Client: One glutamate stands out on this target, a charge at the edge of a largely greasy patch. The target is the regulatory protein ArsR from Fluviicola, possibly just one domain of it.

Target: MGSTKKEQYTRIQLDYAGYTKALGHPARISIVEYLNHYPRGKCREFVRLTKLSRSTISQHLNELINAGVVFERYDDWSNDHYYFLNPRARDLFIEIAQIFCNCQPMT

Starting minibinder: SNEEKLKQLQELADGFKEFKEGFKEYMKQFREKGSKGLSAEEREKEHEEFYELIQKMYDKILEMIAKLKS

Predicted starting complex, target first:
């Protein structure tokens, strides 16, 4: 039998486990939802959005970055970092819904 | 092997469980902020529909784990 389907399934499971775990906190969900509507965000915007300390937001951003959900880039103009979504993270939720439930995700 | 598949499915189930619980708390916090109006109501409905999708996916993963153990 074809191992190709089994190998594809395994790769999807590995990617999703990291992404879903990283979204296991309301602050991190809030950051991701903000970035879904605004293509770039800064730490101060996430502080304002969540009412959490800058150090707490930095920890959440590190969790999202380490999981590959969010990317960080330096902006020479502002001499500061900005953050944006990994488009693959959004696509993986669509893929898993199609594979497991034969459903389309809402939103 | 079935042992490797089971381990990976259990890791995925753990991730979805954490996501499901985090999203439930997110929905609670969204409602508690007191936002009103049609836009807020539409977003709450979208949140509830998305939560149901997360639950359905989680349940399916648990079903697959159960089949591998049988």
């Amino acid at each position: 039998m074809g191992s190709t389907k089994k190998e594809q399934y395994t790769r999807i499971q590995l990617d999703y486990a990291g992404y879903t775990k990283a979204l296991g906190h309301p602050a991190r969900i809030s950051i991701v939802e903000y970035l879904n509507h605004y293509p770039r965000g800064k730490c101060r915007e996430f502080v304002r959005l969540t009412k959490l300390s800058r150090s707490t937001i930095s920890q959440h951003l590190n969790e999202l970055i380490n999981a590959g959900v969010v990317f960080e880039r330096y902006d020479d103009w502002s001499n500061d970092h900005y953050y944006f979504l990994n488009p693959r993270a959004r696509d993986l939720f669509i893929e898993i819904a199609q594979i497991f439930c034969n459903c389309q995700p809402m939103t | 092997s079935n042992e490797e598949k089971l381990k990976q499915l259990q890791e995925l189930a753990d991730g979805f469980k954490e996501f499901k619980e985090g999203f439930k708390e997110y929905m609670k916090q969204f409602r508690e902020k007191g936002s009103k109006g049609l836009s807020a109501e539409e977003r709450e409905k979208e949140h509830e529909e998305f939560y149901e999708l997360i639950q359905k996916m989680y349940d399916k993963i648990l079903e697959m784990i159960a089949k591998l153990k049988s």

Consultant: That glutamate is the target's E33. Every structure and outcome here comes from computer prediction, with nothing measured at the bench.

Client: Would the binder be predicted to bind better or worse after G15→N + L53→W? Its G15, on helix 1, makes a backbone hydrogen bond to target T20; L53, on helix 2, grazes target C103.

Consultant: Far worse, apparently, with no reliable binding pose. Both swaps add bulk, so crowding is plausible, though neither can be singled out.

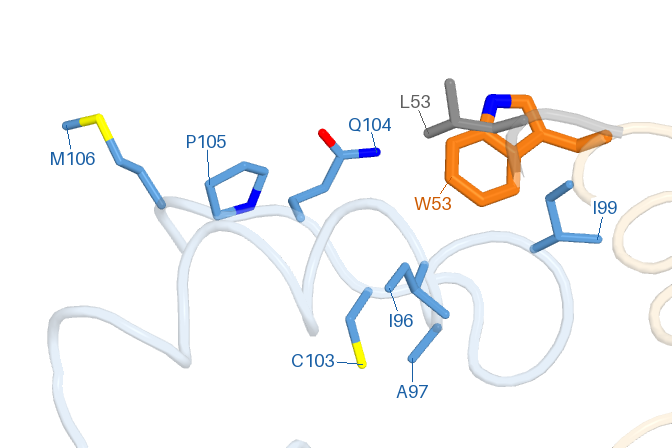
L53→W near target A97, C103 and P105, with the old side chain gray, the new one orange and target residues blue. Dashes in these pictures mark polar contacts in a single prediction; only those that persist from model to model count as bonds in the text.

Client: Can you tell me whether Y26→L + M57→V + K60→I improves predicted affinity? Y26 lies against target P26, I29 and S30 and hydrogen-bonds to E33. M57 meets target I96, A97 and C101, and K60 meets F100.

Consultant: No, predicted affinity drops sharply, and the mutant has no convincing placement. Smaller side chains at 26 and 57 may leave gaps on both helices.

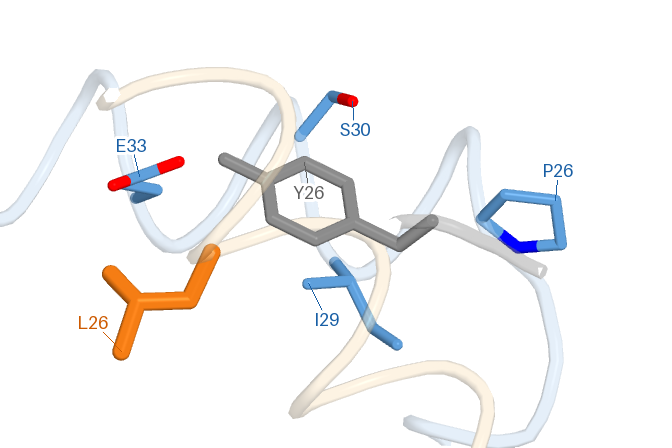
Y26→L overlaid on the earlier pose, with target P26, I29, S30 and E33.

Client: Weaker or stronger: the binder with Q8→H + F16→Y + M64→L? Q8 hydrogen-bonds to target T10. F16 rests on target T20 and I96, with a backbone hydrogen bond to T20, and M64 touches target Y9 and F100.

Consultant: Weaker, as modelled. H8 still touches target T10 but bonds to Q13 instead. Y16 loses the backbone bond, and L64 keeps only F100. Binder M57 gains target F100, but apparently that doesn't compensate.

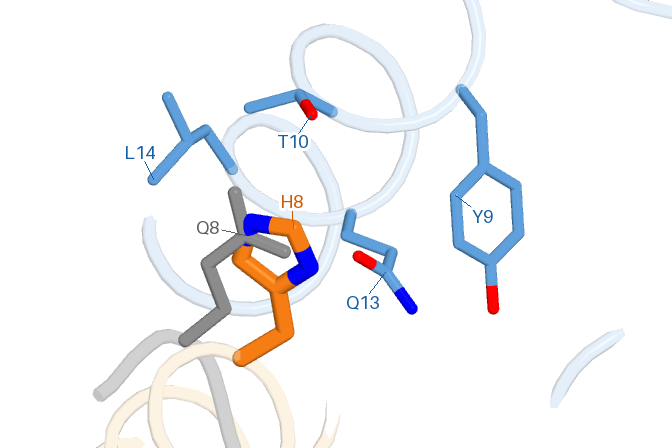
Q8→H beside target T10 and Q13.

Client: Does E18→Y + M57→F make a better binder? E18 leans on target K21, and M57 spans target I96, A97 and C101.

Consultant: No, a worse one is predicted. Y18 stays on target K21, but F57 touches only A97. A rigid ring may fit that spot less well than a flexible chain.

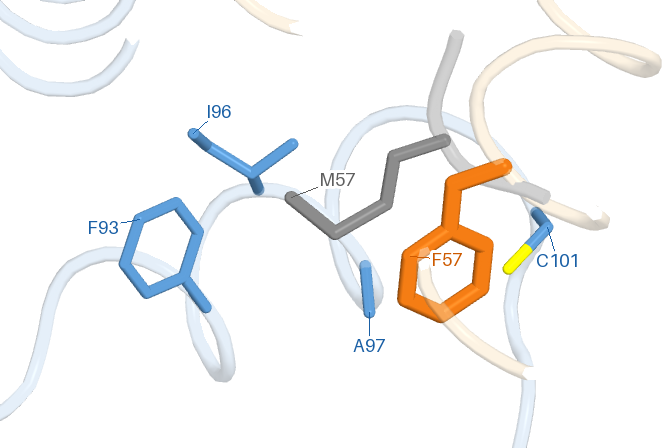
M57→F among target F93, I96, A97 and C101.

Client: Does the G22→W + L53→H mutant hold on more tightly? G22 skims target G24, H25, P26 and I29; L53 grazes target C103.

Consultant: Seemingly not; its modelled grip loosens greatly, and no dependable complex emerges. A glycine that close to the target probably leaves no room for tryptophan, though histidine may also hurt.

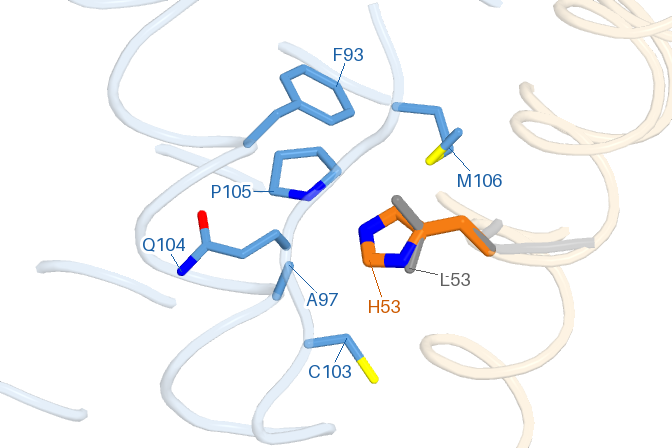
L53→H overlaid on the earlier pose, near target F93, A97 and C103.

Client: Might E18→D + Y26→K be expected to bind more poorly? E18 touches target K21, and Y26 covers target P26, I29 and S30 while bonding to E33.

Consultant: Yes, much poorer binding is expected, with no trustworthy pose. Lysine could in principle pair with target E33, but it probably cannot replace the ring's broad packing surface.

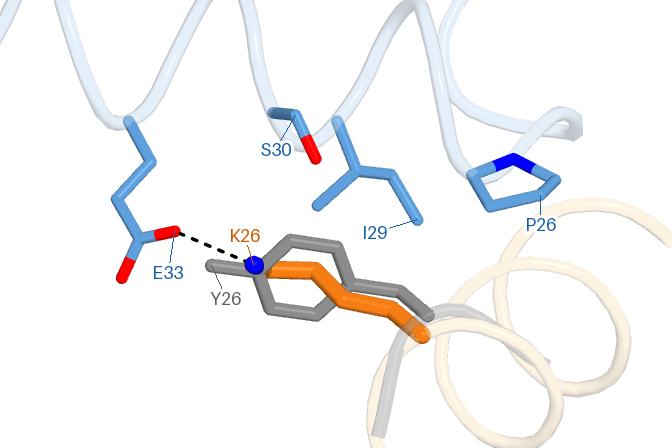
Y26→K with target P26, I29, S30 and E33.

Client: Better or worse after E25→P + K33→A + L53→F? E25 sits against target P26, while the binder's K33 and L53 only brush target L49 and C103, respectively.

Consultant: Far worse by prediction, and the placement is uncertain. Proline lacks the backbone NH that a helix needs, so it may distort helix 1, though the other swaps could contribute.

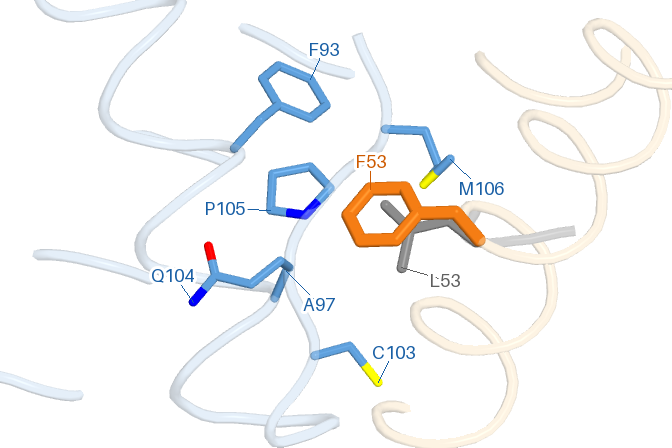
L53→F overlaid on the earlier pose, near target F93, A97 and P105.

Client: Does R43→Q + K56→E improve affinity? On helix 2, R43 forms a salt bridge with target E33, and K56 lightly touches target C101.

Consultant: No, computed affinity drops. Q43 has no lasting target contact, and E56 still only brushes C101. Losing the charge pair is the likeliest cost, despite a new hydrogen bond from binder K60 to the backbone of target F100.

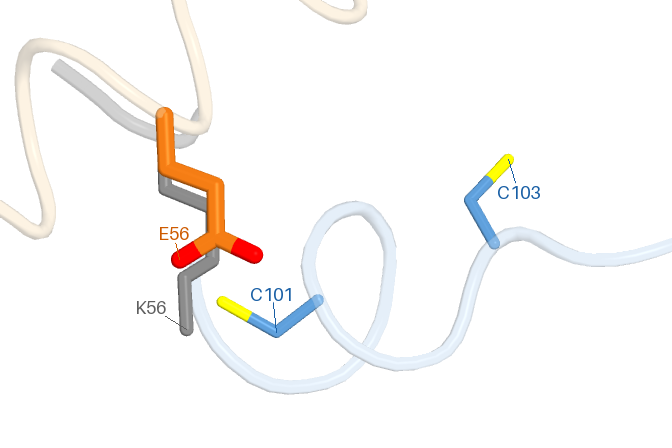
K56→E near target C101 and C103.

Client: Weaker or stronger with E18→R + M57→I? E18 contacts target K21; M57 contacts target I96, A97 and C101.

Consultant: Stronger, in the prediction. R18 just skims target K21 and G24, I57 nestles against I96 and C101, and binder F50 now reaches target F93. Compact isoleucine may let helix 2 settle better, but the swaps share the credit. This becomes the running best, and both carry forward.

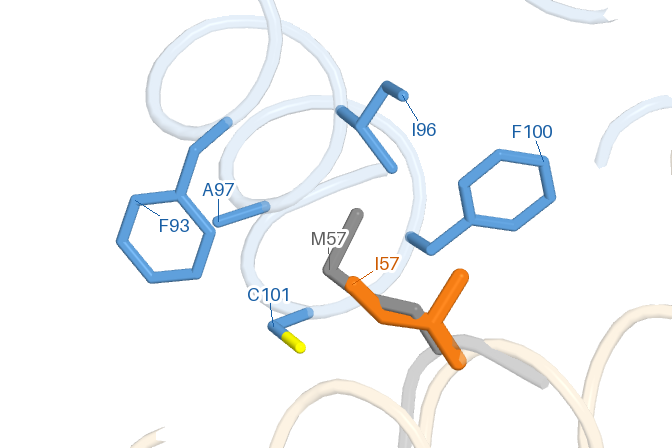
M57→I among target F93, I96, A97, F100 and C101.

Client: Does E25→Q + I57→F make that a better binder? E25 rests on target P26, and I57 on target I96 and C101.

Consultant: No, a far worse one is predicted. Q25 keeps target P26, while F57 trades C101 for F100, and binder L12 loses its own contact with target F100. Again, a ring at 57 seems to disturb the fit.

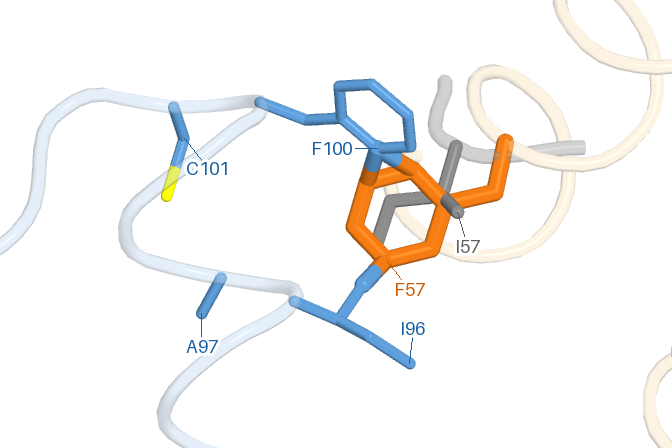
I57→F among target I96, A97, F100 and C101.

Client: Does L9→E + I61→P hold the target more tightly? L9 brushes target Q13, and I61 presses on target F100.

Consultant: Seemingly not; the predicted grip is far looser, with no credible pose. Proline may kink helix 2 where it meets target F100, and glutamate puts a charge in place of a greasy side chain.

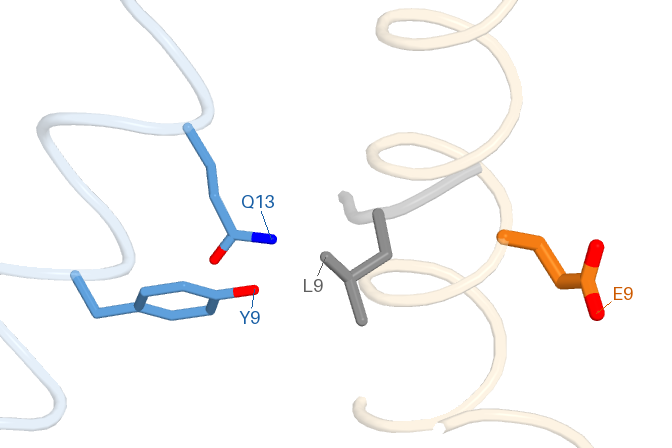
L9→E overlaid on the earlier pose, near target Y9 and Q13.

Client: Might G15→S + L53→K bind more poorly? In the running best, G15 skims target A17, T20 and K21, and L53 lies on target F93.

Consultant: Yes, far poorer binding is expected, and the mutant finds no reliable position. Even serine may crowd position 15, while lysine brings a charge to a hydrophobic contact.

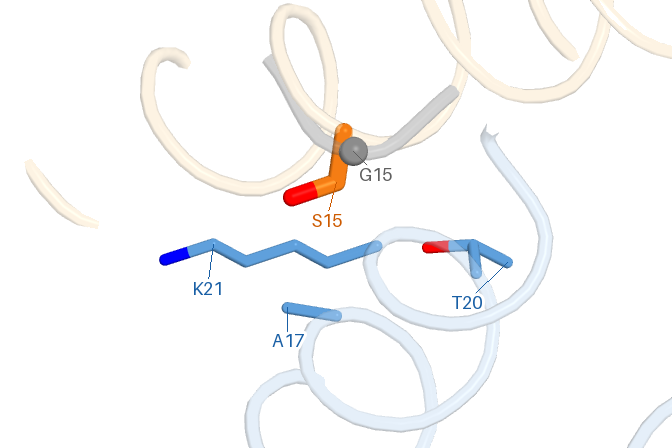
G15→S beside target A17, T20 and K21.

Client: Better or worse after L12→A + I61→K? L12 fits against target Y16, A17 and F100, and I61 also meets F100.

Consultant: Far worse, apparently; the predicted complex is no longer dependable. Shrinking one partner of target F100 and charging another probably strips that ring of its greasy cover.

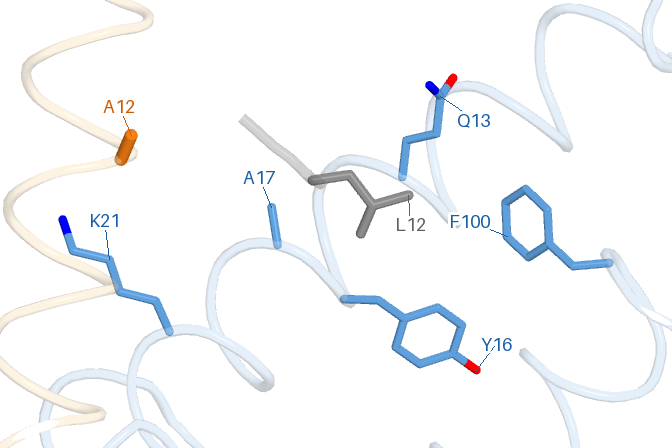
L12→A overlaid on the earlier pose, with target Y16, A17 and F100.

Client: Can you tell me whether E11→M + F19→M improves affinity? E11 grazes target L14 and A17, and F19 sits on target T20, L23 and I29.

Consultant: No, modelled affinity falls steeply. M11 settles on target L14, and M19 keeps T20 and L23 but exchanges I29 for F93. The contacts alone hardly explain such a drop; perhaps the ring fills that hollow better.

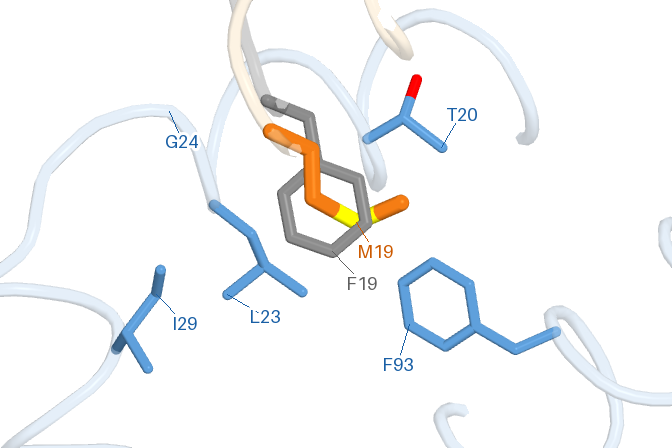
F19→M among target T20, L23, I29 and F93.

Client: Weaker or stronger with R18→M + Y26→F? R18 skims target K21 and G24. Y26 covers target P26, I29 and S30, and hydrogen-bonds to E33.

Consultant: Predicted stronger. M18 touches as lightly as before, and F26 keeps the ring's contacts, now packing against target E33. Binder H47 hydrogen-bonds to that glutamate, while binder R43 and E46 engage target H37, although binder Q29 leaves target P26. Removing the hydroxyl may let helix 2 take over the polar work, but neither swap is isolated. Both enter the running best.

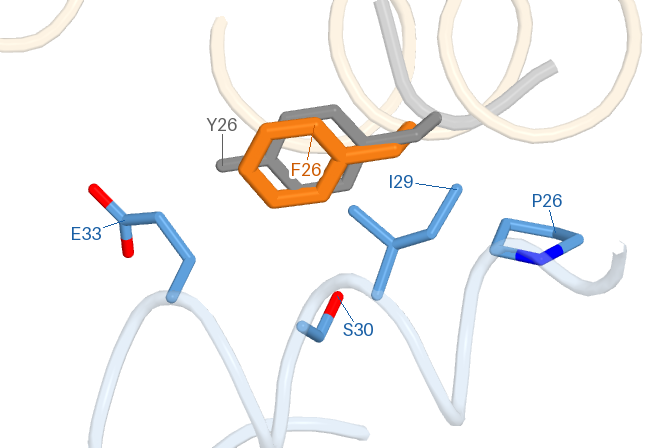
Y26→F with target P26, I29, S30 and E33.

Client: Does F16→M + M18→I make a better binder? F16 rests on target T20 and I96, and M18 brushes target K21 and G24.

Consultant: No, a far worse one, as computed. M16 retains only target T20, and I18 presses on G24. Isoleucine branches close to the backbone and may sit awkwardly there, but this pair cannot assign the blame.

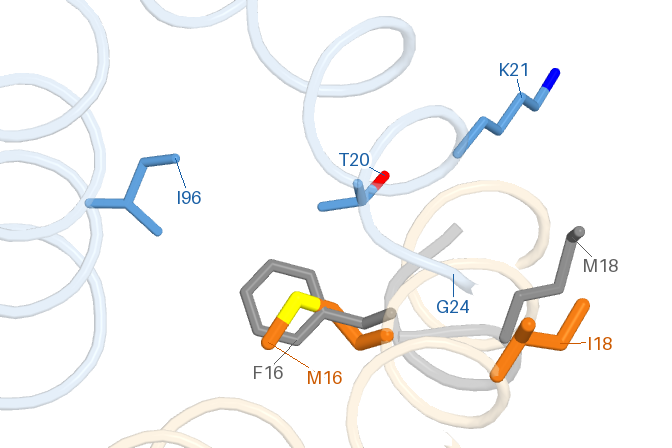
F16→M + M18→I with target T20, K21, G24 and I96.

Client: Does L9→G + L12→A hold on more tightly? Both leucines now touch target F100, and L12 also meets target Y16.

Consultant: Seemingly not; the modelled grip weakens greatly, leaving no convincing pose. Both swaps remove hydrophobic surface near target F100, and glycine may also loosen the helix.

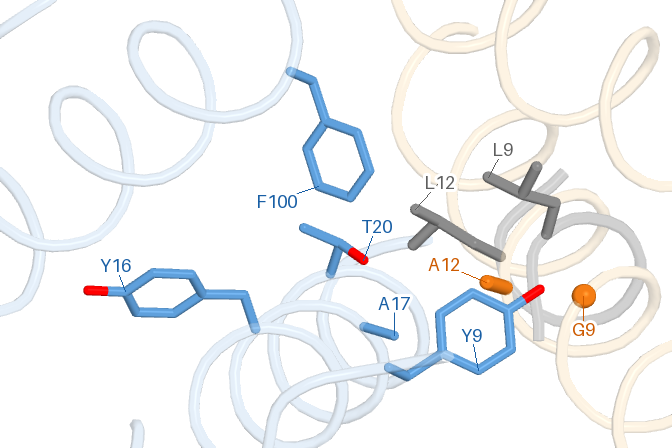
L9→G + L12→A near target Y9, Y16 and F100.

Client: Might F16→M + F50→M + M64→R bind more poorly? F16 touches target T20 and I96, F50 now has no stable target contact, and M64 rests on target F100.

Consultant: No; it is predicted to bind better. M16 again keeps only target T20, which binder F19 no longer touches. R64 just brushes target I99 and F100, but M50 reaches F93, plausibly the useful gain. F16→M is evidently tolerable in this company, which casts suspicion on the earlier M18→I. All three swaps join the running best.

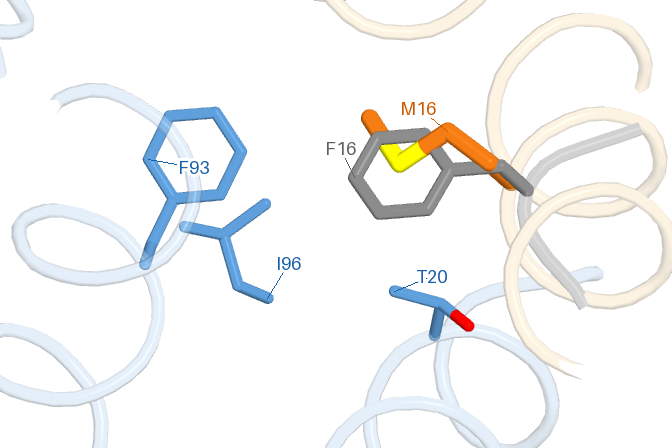
F16→M with target T20, F93 and I96.

Client: Better or worse after E49→D + M50→L + L53→N? E49 lies against target M106, M50 against target F93, and L53 against target F93, A97 and P105.

Consultant: Far worse in the prediction, with no reliable placement. Polar asparagine probably suits that greasy patch badly, and the shorter side chains at 49 and 50 may fall short of their partners.

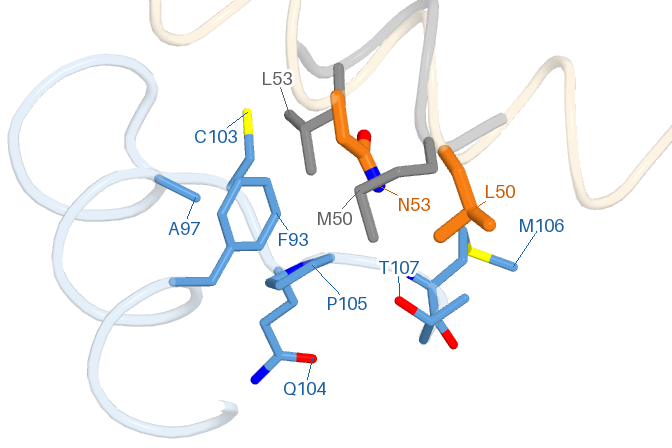
M50→L + L53→N overlaid on the earlier pose, with target F93, A97, P105 and M106.

Client: Which design comes out best overall?

Consultant: The one carrying F16→M + E18→M + Y26→F + F50→M + M57→I + M64→R. It is predicted to bind far better than the start, with a confidently modelled interface.

Its sequence: SNEEKLKQLQELADGMKMFKEGFKEFMKQFREKGSKGLSAEEREKEHEEMYELIQKIYDKILERIAKLKS

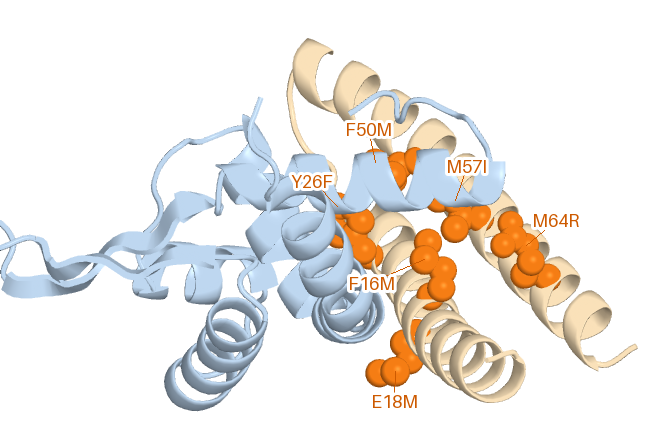
The whole final complex, target pale blue and binder pale orange, with side chains that differ from the start as orange spheres.

Client: So what does this target want from a binder?

Consultant: The predictions favor a broad hydrophobic face with a polar edge, though the swaps always come in groups, so single-position preferences are inferences.

On binder helix 1, they favor leucines at 9 and 12 against target F100, and aromatic rings at 19, 23 and 26 around target I29, with the ring at 26 also covering P26 and S30. On helix 2, they favor flexible or branched greasy side chains: M50, L53, I54 and I57 around target F93, and I57 and I61 against target F100. At the edge, they favor binder R43 and H47 pairing with target E33, and binder E46 with target H37.

They argue against enlarging the binder's glycines at 15 and 22, putting proline inside either helix, losing the ring at 19 or 26, adding one at 57, or removing the positive charge at 43. They also disfavor small or charged side chains at 9, 12 and 61, and every mutant that replaces leucine at 53, whether with a ring or a polar group, is predicted to bind far worse.